The target is the multifunctional methyltransferase subunit TRM112-like protein.

Target sequence: MKLLTHNMLTSHVKGVTKGYPLLIKATEVKVNQLDFNPQFVSRMIPKLEWGALVQAAEDLGYRQDLPGELIADYEQNEEFLKKVHRVLLEVEVMEGCLKCPESGREFPITKGIPNMLLNEDDA

Starting binder sequence: GESFSEKRERLIKEAIEEVADVLKNPNYKDFADDFLAIARGIESEKILKKMLKKFIDILKDLLNN

The two are predicted to dock like this:
């Protein structure tokens, strides 16, 4: 699970209204080398919940790579965009779980894929 | 009739077709592939449709920027 994908996930447990961001409990993390595309990164940044990304980075030990608040004029700041590219796209949670902060429901991550299964009894 | 597994794959295919032009960009395709891998594990039609709607909305919004 890449942190771009994590930023887009919400808890779907019945009666939950504060199921975001999901807490990350990683047991295996992989860092992949990917080609840097500054236009893609800069276009994705305004679509992110920045606070959720910072919290996810902290959960994985990458908190120091990101400022707590989004910086001004980041589109021209290649050094900043490279840091976001690394945290957002190159860090991958291979094993662990996601935890709903309200219900405590856990969703396993296996082979980089979170299992977001909910049966009708959970909904 | 169509099984849920067959319905899930059909809904995913329809979502991909709706954003096909966006997916010509490799970076957007990589994001899409990660998102769709999660969708293929969803066992609720209601949740699957919500997730696919969010997928389409995000990718279409990238075209407007």
């Amino acid at each position: 699970m890449k942190l771009l994908t994590h930023n887009m996930l919400t808890s779907h447990v019945k009666g939950v209204t504060k199921g975001y961001p999901l807490l990350i409990k990683a047991t295996e993390v992989k860092v992949n080398q990917l080609d840097f595309n500054p236009q893609f990164v800069s276009r994705m940044i305004p679509k992110l919940e920045w606070g959720a990304l910072v919290q996810a980075a902290e959960d994985l030990g990458y908190r120091q790579d990101l400022p707590g608040e989004l910086i001004a004029d980041y589109e021209q700041n290649e050094e900043f965009l490279k840091k976001v590219h690394r945290v957002l796209l190159e860090v991958e949670v291979m094993e662990g779980c996601l935890k709903c902060p309200e219900s405590g429901r856990e969703f396993p991550i296996t082979k980089g894929i979170p299992n977001m299964l909910l049966n009708e009894d959970d909904a | 009739g169509e099984s849920f597994s067959e319905k899930r794959e059909r809904l995913i295919k329809e979502a991909i077709e709706e954003v096909a032009d966006v997916l010509k960009n490799p970076n957007y395709k990589d994001f899409a592939d990660d998102f769709l891998a999660i969708a293929r594990g969803i066992e609720s039609e209601k949740i699957l449709k919500k997730m696919l709607k969010k997928f389409i909305d995000i990718l279409k919004d990238l075209l407007n920027n």

Every structure and binding outcome here is a prediction from a modeled complex, not a measurement.

What do the substitutions F31D and I47F do to the starting binder, which serves as the first template? Its Phe31 rests against the target's Leu4 and Met8, and its Ile47 against the target's Leu118. Predicted affinity decreases, and the template stays. The binder shifts, with Asp31 forming a salt bridge to target Lys2 and Phe47 reaching target His12, Met116 and Leu118. These gains may not repay the loss of an aromatic ring over a hydrophobic patch.

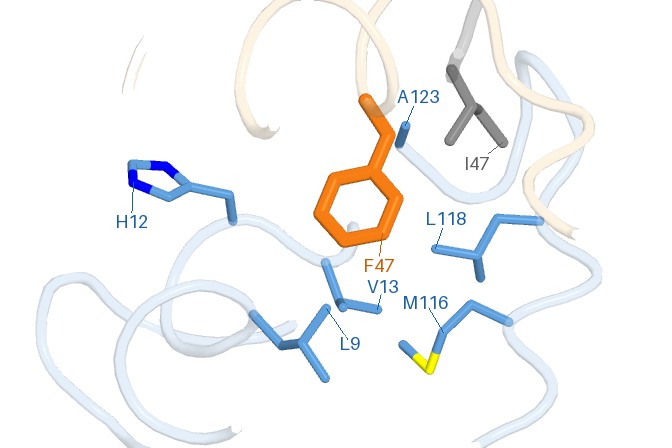
I47F is shown near target His12, Met116 and Leu118, with the old side chain in gray, the new one in orange and target residues in blue. The close-ups each come from a single predicted structure, whose polar contacts are dashed; some don't hold up in repeat predictions, and the text doesn't count them.

How does a mutant with Y28M, I42V and M51K fare? Binder Tyr28 lies against the target's Phe40, while Ile42 and Met51 only graze the target's Leu117 and Leu9. The combination is predicted to be harmful. No reliable pose emerges, so new contacts cannot be read, though losing the aromatic pairing or placing a charge near a leucine could contribute.

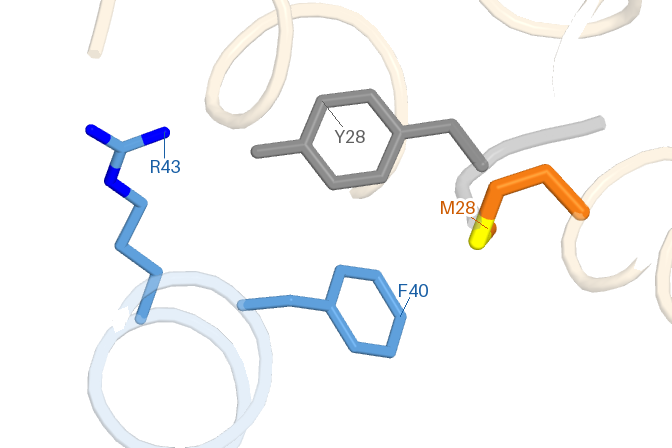
Y28M is shown with target Phe40 and Arg43.

What happens with D34L, I38N and L62N? Binder Asp34 forms a salt bridge with target Lys2, Ile38 contacts target Leu9 and Pro114, and Leu62 contacts target Met44 and Lys47. Predicted affinity decreases sharply, and the binder's placement becomes uncertain. Plausibly the chemistry is mismatched at all three sites, since a charge pair disappears and two hydrophobic contacts are handed to polar amides.

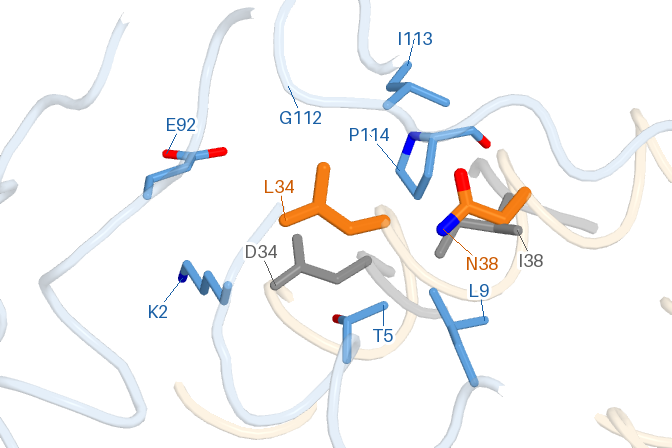
I38N and D34L appear among target Lys2, Thr5, Leu9 and Pro114.

Binder Asp34 and Asp61 pair with the target's Lys2 and Lys47, respectively, so what follows from D34W and D61E? This mutant is predicted to destabilize the complex severely. It yields no trustworthy pose. Glutamate keeps the charge at 61, which makes the bulky, uncharged tryptophan the likelier culprit, but the two are not tested separately.

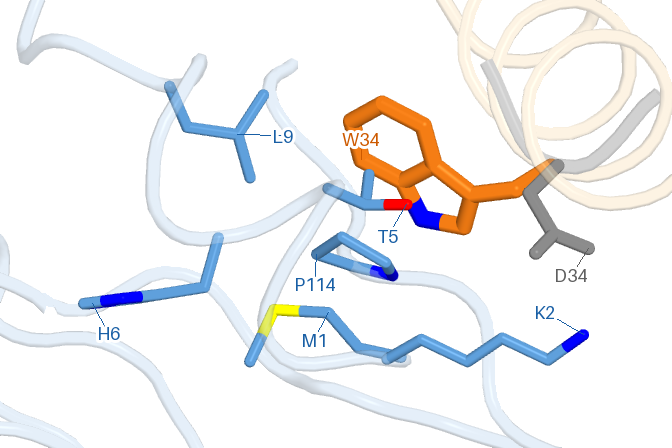
D34W is overlaid on the template's pose near target Met1, Lys2 and Thr5.

What about Y28F, I42A and N65S? Binder Tyr28 contacts target Phe40, Ile42 brushes target Leu117, and the terminal Asn65 brushes target Arg43 and Lys47. Together they are predicted to diminish binding. Phe28 still meets the target's Phe40, Ala42 has no lasting contact, and Ser65 just reaches the target's Arg43. Such small contact changes do not clearly explain the decline.

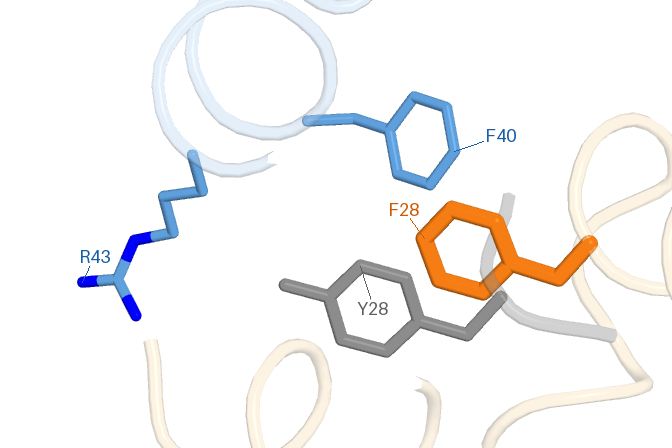
Y28F is shown beside target Phe40 and Arg43.

How does the binder respond to D34Y and I58T, which replace the partners of the target's Lys2 and Met8? Predicted affinity decreases, and no dependable pose is found. Tyrosine cannot form aspartate's salt bridge, and threonine offers a methionine less hydrophobic surface than isoleucine does, so either could be responsible.

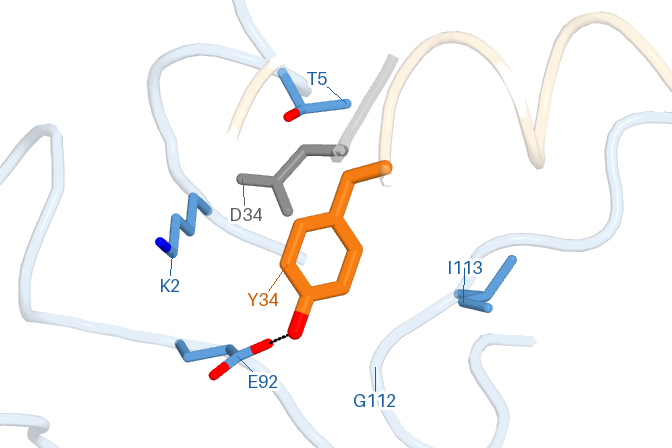
D34Y is shown with target Lys2, Thr5 and Glu92.

What is the effect of F31P with E43W? Binder Phe31 covers target Leu4 and Met8, and Glu43, in a loop, leans on target Leu117. The pair is predicted to be very harmful, leaving the binding geometry unresolved. Proline removes the ring and lacks the backbone NH that a helix uses, so it may distort the binder's second helix.

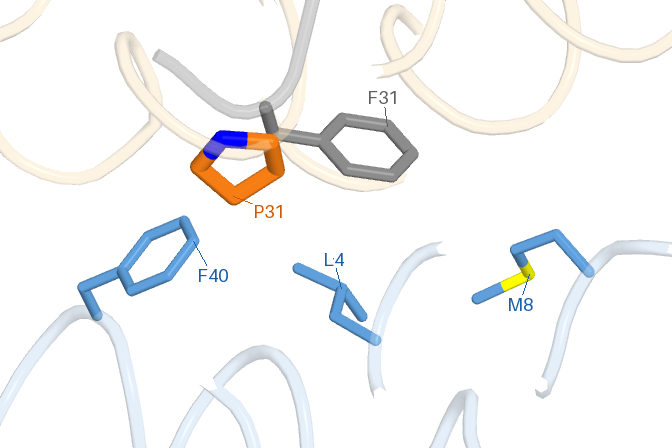
F31P is superimposed on the template's pose near target Leu4, Met8 and Phe40.

What comes of F31W, I58L and N65Q? Binder Phe31 touches target Leu4 and Met8, Ile58 touches target Met8, and Asn65 skims target Arg43 and Lys47. This mutant is predicted to boost binding and becomes the template. In a shifted pose, Trp31 keeps both contacts, adds target Lys2 and hydrogen-bonds to target Thr5. Leu58 spans the target's Leu4, Met8, Met44 and Lys47, and Gln65 settles against its Arg43. Broader packing and the indole's hydrogen bond probably help, though no single substitution can be credited.

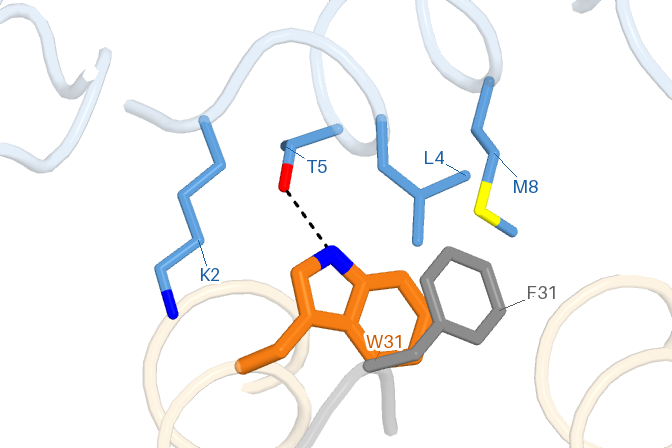
F31W is shown among target Lys2, Leu4, Thr5 and Met8.

In this template, binder Asn27 grazes target Leu34 and Asp35, and Leu62 contacts target Phe40, so what do N27H and L62F do? They are predicted to be harmless, with about the same affinity, and neither is kept. His27 lies against the target's Leu34, while Phe62 covers its Phe40, Arg43 and Met44. The added contacts bring no evident gain.

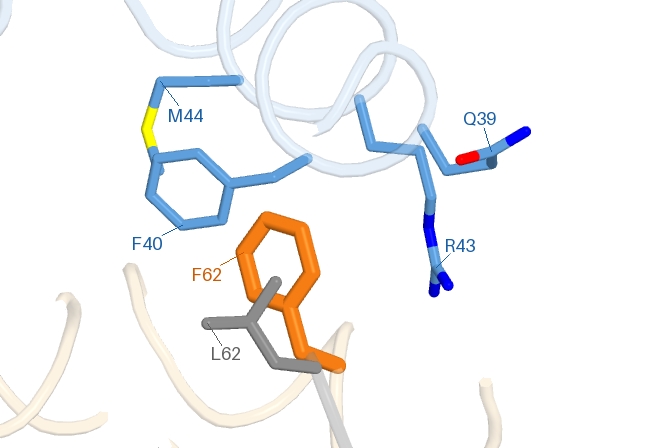
L62F is shown with target Phe40, Arg43 and Met44.

What if N27H comes with I38V instead? Binder Asn27 has only glancing contacts, whereas Ile38 sits against the target's Leu9, Pro114 and Met116. Predicted affinity increases greatly, making this the new template. His27 hydrogen-bonds to the target's Asn37 and Asp35 backbone and rests on its Phe40. Val38 keeps target Pro114 and Met116, while binder Asp30 and Asp34 gain a salt bridge and a hydrogen bond, respectively, with target Lys2. Since N27H brought no gain alongside L62F, the smaller valine may let the helix seat more favorably, perhaps in cooperation with the histidine.

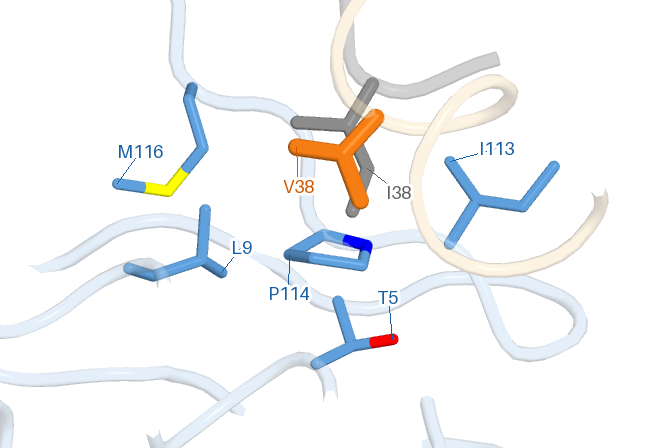
I38V is shown near target Leu9, Pro114 and Met116.

How do D34E and M51Q affect the complex? Binder Asp34 now touches target Met1 and Lys2 and hydrogen-bonds to target Thr5 and the Lys2 backbone, while Met51 grazes target Leu9. The mutant is predicted to destabilize it. Glu34 keeps both hydrogen bonds but trades packing on target Lys2 for Ile113, and Gln51 meets target His12. Binder His27 loses its bond to the target's Asp35 backbone, hinting that the longer acid may nudge the helix.

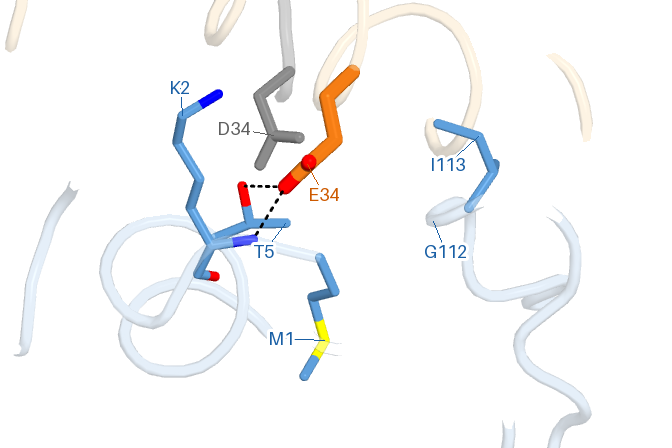
D34E is shown among target Met1, Lys2, Thr5 and Ile113.

What happens with E45D and D61N? Binder Glu45 is in faint contact with target Glu120, and Asp61 forms a salt bridge with target Lys47. The substitutions are predicted to diminish binding. Asp45 gains a backbone hydrogen bond to the target's Glu120 but brings like charges together, and neutral Asn61 hardly reaches the lysine. Both changes look electrostatically unfavorable.

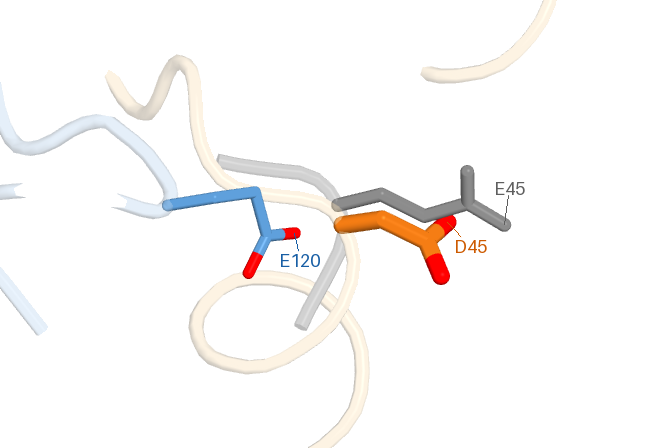
E45D is shown beside target Glu120.

Binder Ile47 contacts the target's His12, Leu118 and Ala123, and Met51 brushes its Leu9, so how do I47V and M51F fare? Predicted affinity decreases steeply. Val47 retains only target His12, Phe51 presses on target Leu9, and binder Asp34 loses both hydrogen bonds. Valine may be too short for its site, and the new ring may push the binder out of position.

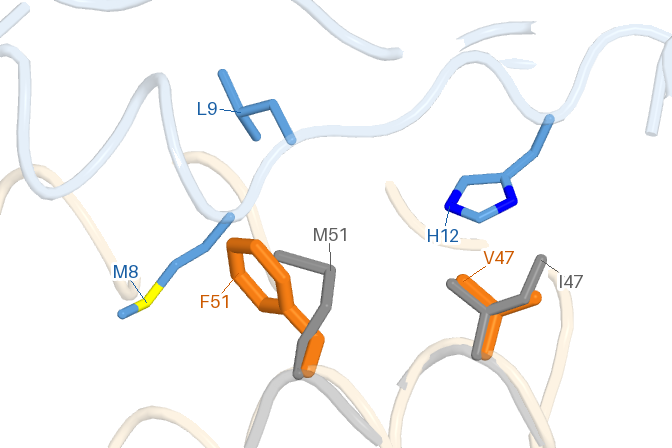
I47V and M51F appear near target Met8, Leu9 and His12, with the old binder laid onto the new pose.

What do S44T, M51K and L62I do together? Binder Ser44 touches target Asn119 and hydrogen-bonds to target Glu120 and, backbone to backbone, Leu118. Binder Met51 grazes target Leu9, and Leu62 lies against target Arg43 and Met44. The mutant is predicted to be strongly harmful. Thr44 still bonds to the target's Leu118 backbone but loses Glu120, while Lys51 and Ile62 make only weak contacts. Branching near the backbone may fit poorly at 44 and 62, and a charge may be unwelcome at 51.

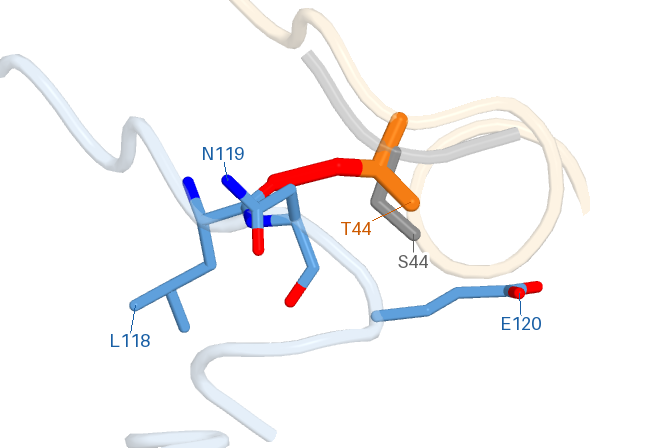
S44T is shown with target Leu118, Asn119 and Glu120.

How about N25W and E43S, two loop substitutions? Binder Asn25 skims target Asn37, and Glu43 rests on target Leu117. They are predicted to diminish binding. Trp25 finds no stable partner, and although Ser43 keeps its contact, binder Ser44 loses its bond to target Glu120 and Ile47 leaves target Ala123. The loop around 43 may have loosened.

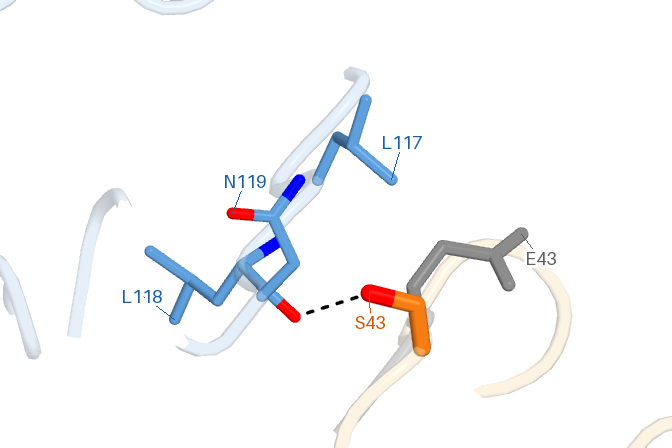
E43S is shown near target Leu117, Leu118 and Asn119.

What results from W31F, K46E and M51Q? Binder Trp31 contacts target Leu4 and hydrogen-bonds to target Thr5, while Lys46 and Met51 lightly touch target Glu120 and Leu9. Predicted affinity decreases. Phe31 covers the target's Leu4 and Met8 but cannot bond to Thr5, and Glu46 has no persistent contact. Gln51 hydrogen-bonds to the target's His12 and Met8 backbone, apparently too little to offset the losses, which include binder Val38 and Ile42 leaving target Met116.

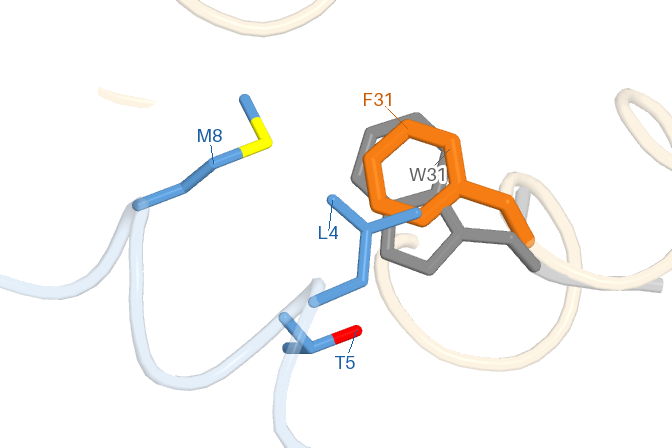
W31F is shown with target Leu4, Thr5 and Met8.

What is the effect of G41K and S44N? Binder Gly41 lies just within reach of target Asn115, Met116 and Leu117, and Ser44 bonds to target Leu118 and Glu120. The pair is predicted to destabilize the complex greatly. Lys41 meets target Ile113, but Asn44 loses the serine's bonds and merely grazes target Asp122. Larger side chains probably hold this turn away from the target's loop.

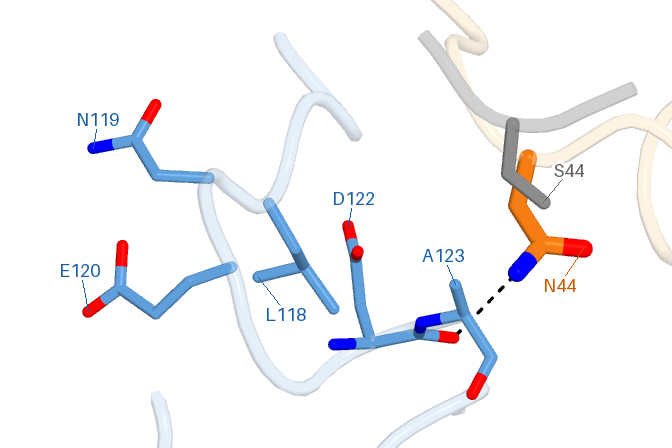
S44N is shown near target Leu118, Glu120 and Asp122.

How does a mutant with F35Y and L62F fare? Binder Phe35 rests on target Met8, and Leu62 on target Arg43 and Met44. It is predicted to be helpful and replaces the template. Tyr35 keeps its methionine contact, while Phe62 holds both partners and adds target Lys47. The ring may cover those long side chains more fully, but L62F gave no gain alongside N27H, so the benefit could depend on Tyr35 or the changed template.

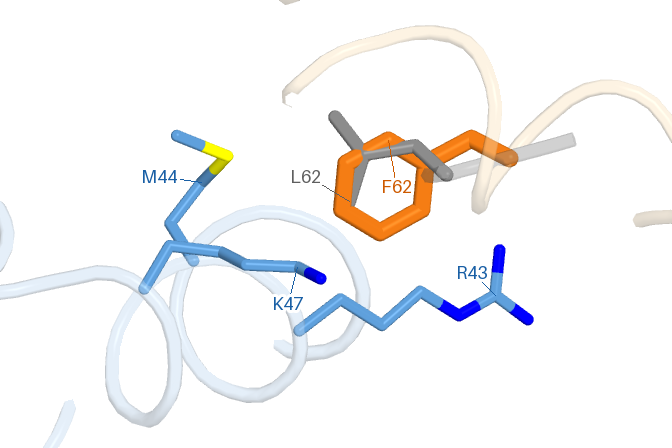
L62F is shown against target Arg43, Met44 and Lys47.

This mutant is the best design overall. It carries N27H, F31W, F35Y, I38V, I58L, L62F and N65Q, has a confidently modeled interface, and is predicted to bind far more strongly than the starting binder.

Final binder sequence: GESFSEKRERLIKEAIEEVADVLKNPHYKDWADDYLAVARGIESEKILKKMLKKFIDLLKDFLNQ

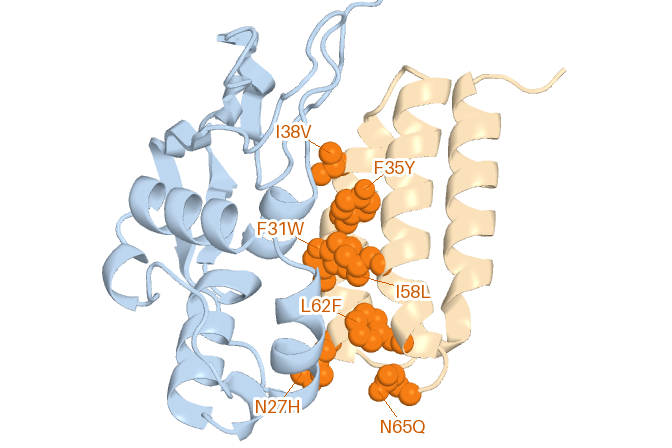
The whole final complex is shown with the target in pale blue, the binder in pale orange and side chains that differ from the start as orange spheres.

The predictions favor a hydrophobic center over the target's Leu4, Met8 and Met44, built from the binder's Trp31, Tyr35, Leu58 and Phe62, with the tryptophan also bonding to target Thr5. Nearby, the binder's His27 and Tyr28 offer rings to target Phe40. Along the target's loop from Ile113 to Leu118, the favored binder residues are small at Ala37, Gly41 and Ser44 and aliphatic at Val38, Ile42 and Ile47. Polar anchors complete the interface: a short acid at binder position 34 for target Lys2 and Thr5, an acid at 61 for target Lys47, Lys54 for the target's Met8 backbone, and Gln65 for target Arg43.

The predictions disfavor replacing Asp34, Asp61, Ile47 or Met51 of the binder, enlarging its Ser44, removing the ring at 28 or 31, and putting polar residues at 38, 58 or 62. Because every mutant combines substitutions, these preferences are inferred from combinations, and no position is tested alone.